# Designing a minibinder for the UPF0235 protein CHN51_01795

## The starting design and how it sits

The starting design is a helical minibinder of 76 residues that rests its second and third helices against the UPF0235 protein CHN51_01795 from Sphingomonadales. All structures and binding effects here are model predictions, and experiments might show something different.

Target sequence (possibly a single domain of the protein): MARKTSFPPRSEMLSFIESGELTVKVTPNASDNSISLPGENGPAGILQIRVTATPENGKANAAVLKLLSKALGLPRTSLEIVRGGNARTKVISVPD

Starting binder sequence: SPFDSDEEIERNFAILKNIYDDLLEIKENGEKYSKAQVLAGEEIAVRYQENERFSKLKDAFDDLLDELIELEAQAQ

Predicted structure:
Amino acid sequence: MARKTSFPPRSEMLSFIESGELTVKVTPNASDNSISLPGENGPAGILQIRVTATPENGKANAAVLKLLSKALGLPRTSLEIVRGGNARTKVISVPD
Amino acid sequence: SPFDSDEEIERNFAILKNIYDDLLEIKENGEKYSKAQVLAGEEIAVRYQENERFSKLKDAFDDLLDELIELEAQAQ
């Protein structure tokens, strides 16, 4: 039986968007695809994203955009990694 | 949207199907796809992502989009 992917409430995730940009910290090679809010002691303003994809050849980046598209209800090609493409912390442009 | 009329739902289903068919042909011919056409299809797929009538078409469109994005990346 497949596990259902769960996301934080959309309104809370949207509150992390600042000036059309969303900052995320990505854990590739994870056991699941998920999004979570930072904990009380976690990095403020940064969503936590886990993807099963490997980091090589842009696979993690593609998985991150696909997951965010589903979670935010936005077209996948409207999302773009504008900074941190090769880093765990990435900044994604989000359409208004 | 869960509040769209049956006529609106049927119209959008036909539009997405036509976009899917066009993009599939573009991929098979090795041509460049239009970002505007892809975006138009994505907007419909997102609008009805929880609508079961669209389930198979949405899955097919998403798989095709995965392939188009991968092919574009390889051409760089």

The site centres on the target's G73–L74–P75 loop and the helical residues R76 and T77 that follow it. From binder helix 2, L39 lies against P75, and V46 against G73 and L74. Between them, E42 reaches along P75, R76 and T77, hydrogen bonding to the backbone of R76 and T77 and to the T77 side chain. On binder helix 3, L65 and I69 lean on R76, while D66 forms salt bridges with the target's K66 and R76.

Each step mutates the incumbent, meaning the best design so far, and is compared with it. Mutations carry forward only when the variant becomes the incumbent.

## Around the target's G73–R76 stretch

Step 1 makes V46->N and S55->M, and the variant ranks lower than the starting design. Binder V46 covers the target's G73 and L74, whereas S55, on helix 3, has no lasting contact. The variant cannot be placed reliably on the target. A polar amide may suit that loop less well than valine, though the effects of the two mutations cannot be separated.

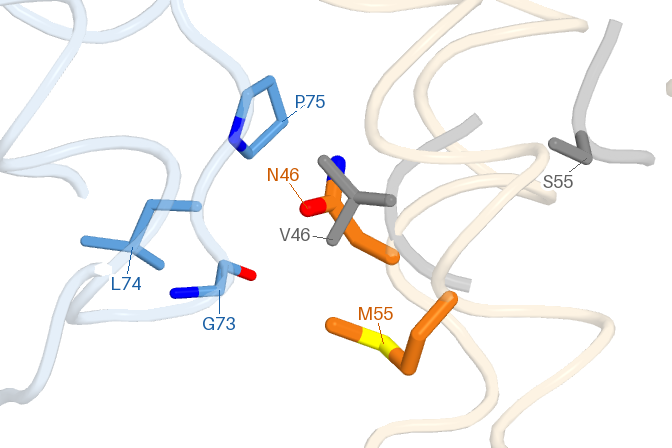
V46->N and S55->M are shown with target G73, L74 and P75, with old side chains in gray, new ones in orange and target residues in blue. Here and below, any dashes link polar atoms that lie close in one sampled model; the text counts only contacts that most of the models share.

Step 2, L39->Y with V46->A, is predicted to weaken binding. Both mutations alter helix 2's nonpolar contact with the target loop: tyrosine puts a larger ring where leucine meets P75, and alanine shortens the reach toward G73 and L74. Either could spoil the fit, and the model finds no convincing bound arrangement.

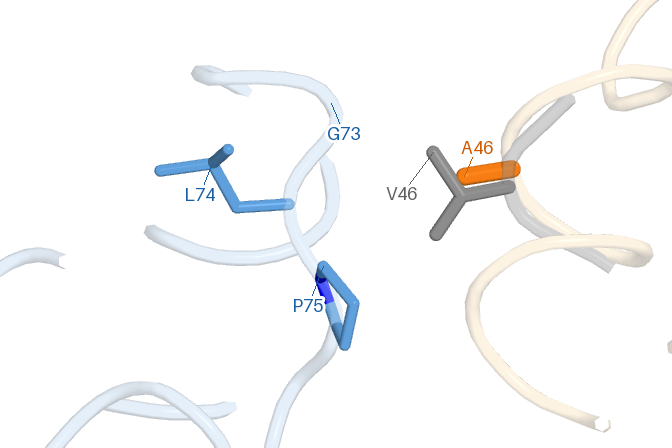
V46->A appears beside target G73, L74 and P75, with the variant laid onto the earlier design's pose.

With E43->L and L65->D, the variant in step 3 is expected to be a weaker binder. Binder E43 only grazes the target's P75, while L65 lies against R76. An aspartate near arginine might look attractive, but it gives up leucine's nonpolar surface and may be poorly placed for a salt bridge. The variant's position is too uncertain to check this.

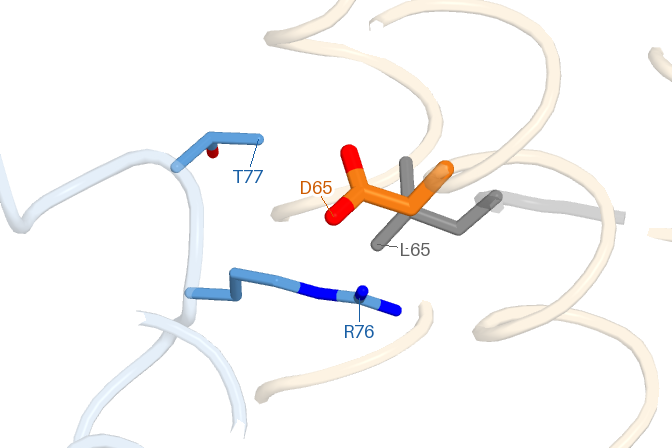
L65->D is drawn with target R76 and T77, after overlaying the variant on the earlier pose.

## Binder position 58 and the target's K70

Step 4 introduces D6->E and K58->A and ranks about the same, so the starting design remains the incumbent. Neither position, on binder helices 1 and 3 respectively, holds a steady contact before or after. Elsewhere, binder D62 gains a salt bridge to the target's K70 and binder I69 comes away from R76, changes that may offset each other.

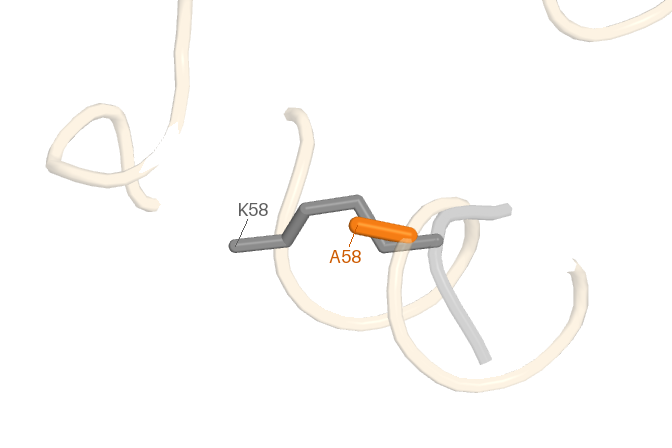
K58->A is shown with no target residue near enough to draw.

In step 5, E43->L and K58->Y are predicted to improve binding, and the variant becomes the incumbent. L43 settles against the target's P75, which glutamate only brushed, and Y58 makes slight contact with K70. Binder D62 again pairs with K70, while E42 loses its packing against R76 but keeps its hydrogen bonds. Leucine against a nonpolar proline ring is a plausible source of the gain, although tyrosine may contribute. Since L43 is acceptable here, L65->D looks the likelier cause of the drop in step 3.

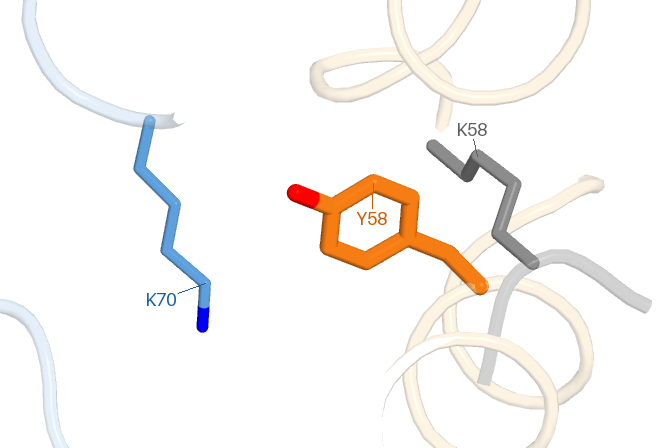
K58->Y is shown next to target K70.

## Binder helices 2 and 3 and the loop between them

Step 6 combines L65->E with D66->P and ranks far lower. It removes the leucine lying on the target's R76 and the aspartate that pairs with K66 and R76, and no dependable complex emerges. Proline also lacks the backbone NH needed for helical hydrogen bonding, so helix 3 itself may be distorted.

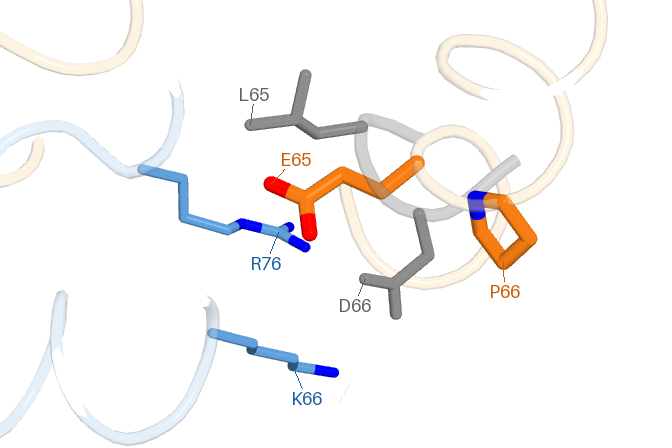
L65->E and D66->P are shown with target K66 and R76, the variant superposed on the earlier pose.

V46->N and Q49->W, in step 7, make the design far less likely to bind, by the model. In the incumbent, V46 rests on the target's G73 and L74, and the loop residue Q49 skims R10, K70 and G73. The new side chains cannot be located with confidence. Asparagine at 46 has now accompanied two losses, which suggests a preference for valine but says little about tryptophan.

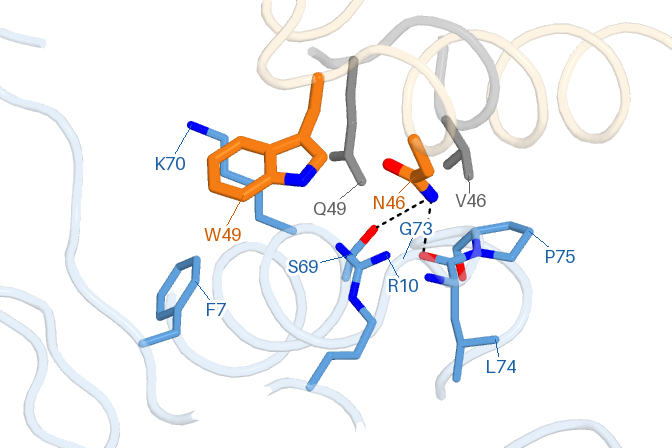
V46->N and Q49->W appear among target F7, R10, K70 and the G73–P75 loop.

Step 8 pairs Q49->W with S55->M and is predicted to impair binding severely. Little direct contact is at stake, since binder Q49 touches the target only lightly and S55 has no steady partner, yet the variant has no trustworthy placement. The contacts do not explain this result.

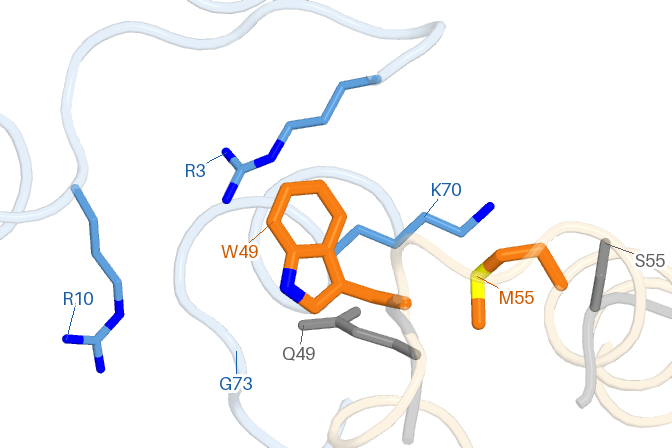
Q49->W and S55->M are drawn with target R3, R10, K70 and G73.

Step 9, with E42->Y and L65->E, is expected to give a much weaker binder. Tyrosine removes the carboxylate that hydrogen bonds to the target's R76 and T77, and glutamate puts a charge where leucine lay against R76. The model settles on no clear arrangement, probably because neighbouring polar and nonpolar contacts are disturbed together.

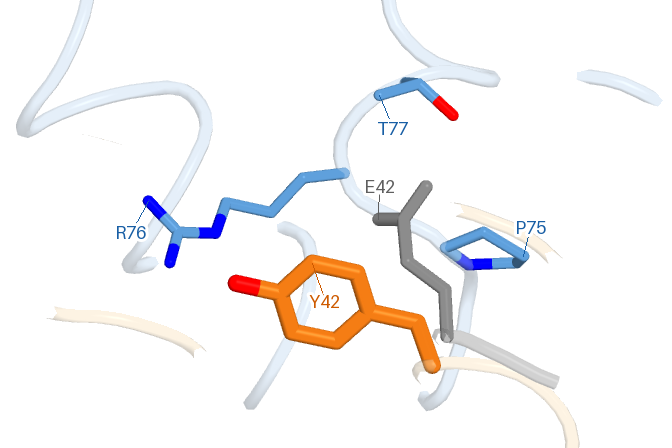
E42->Y is shown by target P75, R76 and T77, with the variant placed in the earlier pose.

Step 10 makes Q49->W and Y58->V; the variant ranks higher and takes over as incumbent, retaining L43. Where glutamine made only glancing contact, W49 lies against the target's F7 and K70, an aromatic ring and a long aliphatic stem that both suit an indole. V58, like the tyrosine before it, just reaches K70. Binder D62 loses salt bridges to the target's K66 and R76.

In steps 7 and 8, W49 shared the binder with Y58. Both positions lie near K70, so two large rings may crowd each other where valine leaves room. This remains an inference, because those steps each carried another mutation.

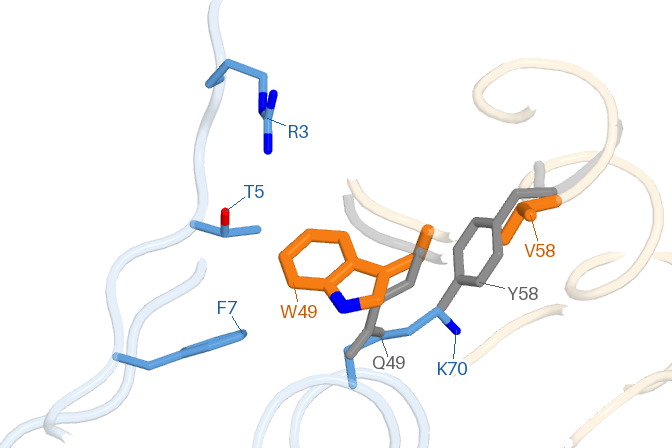
Q49->W and Y58->V are shown with target R3, T5, F7 and K70, the old binder laid onto the new pose.

## Contacts with the target's G73, R76 and T77

In step 11, E42->W and L65->A are predicted to weaken binding greatly. Binder E42 and L65 both lie against the target's R76 and T77 in the incumbent. Tryptophan cannot accept hydrogen bonds as glutamate does, and alanine offers much less surface than leucine. Either loss could explain why the variant's placement is unresolved.

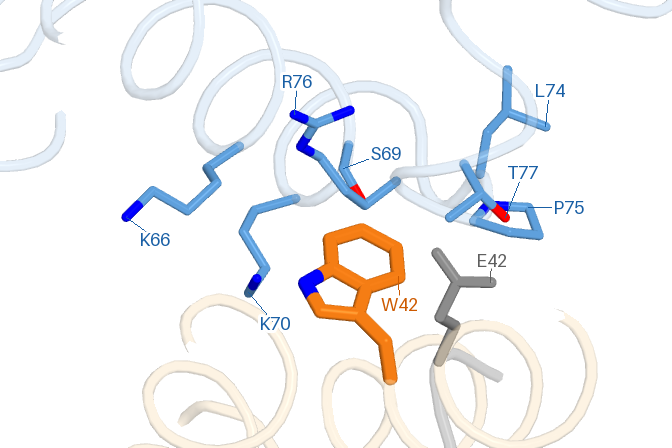
E42->W is overlaid on the earlier pose among target residues including K66, K70, P75, R76 and T77.

Step 12 brings V46->A and D63->Q, and the design ranks far lower. Binder V46 sits on the target's G73, while D63 is only marginally in touch with K66. No reliable contacts can be read from the variant. Glycine leaves its backbone exposed, and alanine may be too short to cover it, a reading that also fits step 2.

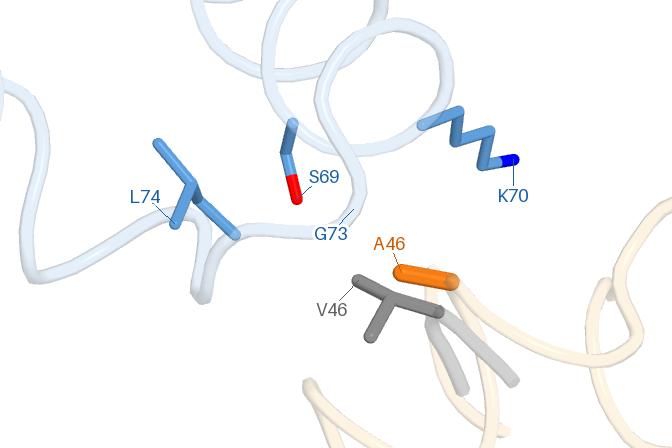
V46->A is shown near target S69, K70, G73 and L74.

After E42->D and W49->Q in step 13, the design is much less likely to bind, by the model, and has no well-defined position on the target. Aspartate keeps the charge but is one methylene shorter, so it may fall short of the backbone of the target's R76 and T77. Restoring glutamine also removes the ring that lay on F7 and K70, so the loss cannot be assigned to chain length alone.

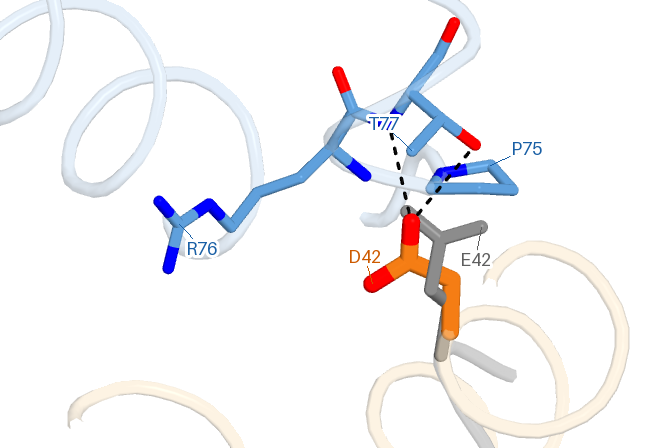
E42->D is drawn beside target P75, R76 and T77.

## The target's N-terminus and basic side chains

Step 14, S55->M with D66->E, is predicted to strengthen binding greatly, and both mutations pass into the new incumbent. Serine had no steady partner, but the long, flexible M55 lies along the target's M1, A2 and R3. Binder D66 had been resting on and pairing with the target's K66; E66 forms its salt bridge with R76 instead, and binder I69 regains contact with R76.

The wider interface and the relocated salt bridge may both help. S55->M also appeared in the losses of steps 1 and 8, so any benefit seems to depend on the surrounding residues.

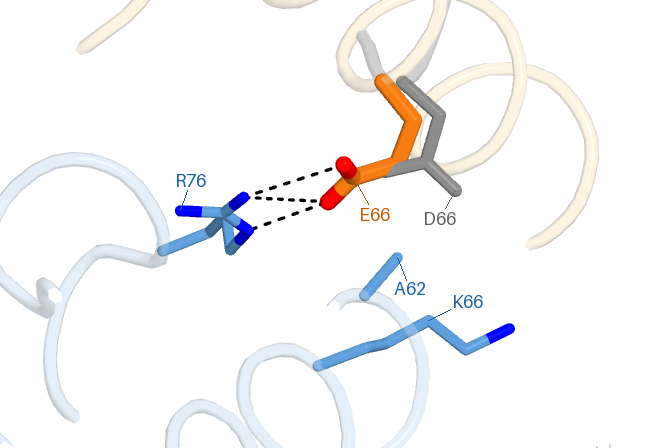
Binder D66->E is shown with target A62, K66 and R76.

Step 15 introduces W49->E and E52->M and is expected to yield a far weaker binder. In the incumbent, W49 spans the target's R3, T5, F7 and K70 and makes a backbone hydrogen bond to R3, whereas E52 merely brushes M1 and A2. The variant cannot be positioned with any certainty. Losing the broad ring is the likelier cause, and a negative charge near R3 and K70 apparently does not compensate.

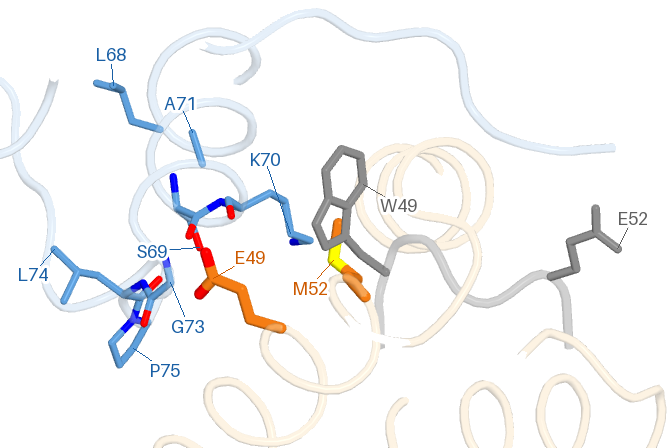
W49->E and E52->M are laid onto the earlier pose, with target residues including S69, K70, G73 and L74.

E42->Y and V46->N, in step 16, rank far below the incumbent. They replace the glutamate bonded to the target's R76 and T77 and the valine over G73, leaving no credible complex. Each has featured in earlier losses, and the added N-terminal contacts seem unable to make up for the pair.

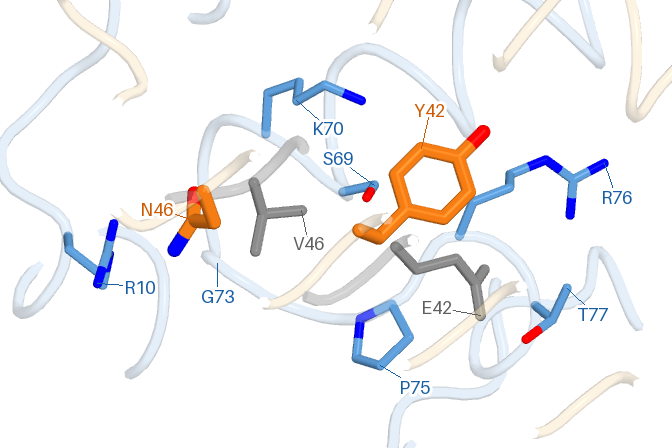
E42->Y and V46->N appear in the earlier design's pose with target residues including G73, P75, R76 and T77.

Step 17 makes W49->A and M55->Q, which are predicted to impair binding sharply. Alanine cannot span the target's R3, T5, F7 and K70, and glutamine, though close to methionine in size, offers a polar end to M1, A2 and R3. The bound arrangement becomes uncertain, plausibly because the hold on the N-terminal segment loosens at both positions.

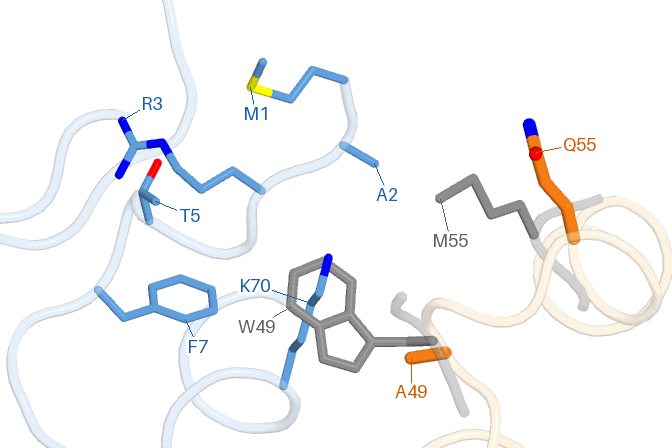
W49->A and M55->Q are shown with target M1, A2, R3, T5, F7 and K70.

Step 18 combines E50->S and V58->E, and the variant ranks far lower. Binder position 50 grazes the target's R3 both before and after. V58 lightly touches R3 and K70, whereas E58 forms a salt bridge with R3. Binder D62 also gains a salt bridge to the target's K66, and E42 gains packing against R76. These gains do not account for the drop, and they show that extra salt bridges need not improve predicted binding.

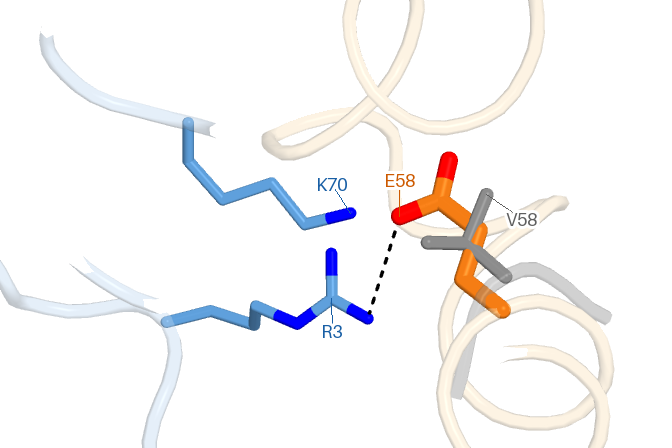
V58->E is shown with target R3 and K70.

## The whole interface

The best design is the incumbent from step 14, which ranks far higher than the start. It differs from the starting sequence by E43->L, Q49->W, S55->M, K58->V and D66->E, and its interface is predicted with confidence.

Final binder sequence: SPFDSDEEIERNFAILKNIYDDLLEIKENGEKYSKAQVLAGELIAVRYWENERFMKLVDAFDDLLEELIELEAQAQ

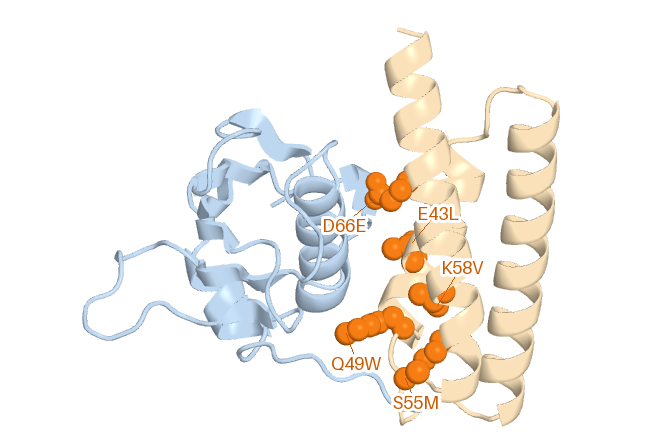
The final complex is shown with the target in pale blue, the binder in pale orange and side chains that differ from the start as orange spheres.

## What this target wants from a binder

The predictions favor glutamate at binder position 42, hydrogen bonded to the target's R76 and T77, with nonpolar neighbours: leucines at 39 and 43 against P75, and valine at 46 over G73. On helix 3, they favor surrounding R76 with the aliphatic L65 and I69 and the acidic E66, while D59 and D62 pair with the target's R3 and K70. Toward the target's N-terminus, they favor a broad aromatic ring at 49 and methionine at 55, with a compact valine at 58.

The predictions argue against shortening E42 or making it aromatic, putting alanine or polar residues at 46 or 65, placing proline in helix 3, and removing W49 once it is seated. W49 alongside Y58, and E58 together with S50, also fare poorly. Because every step changes two residues, these preferences are firmest as combinations and less certain for any single mutation.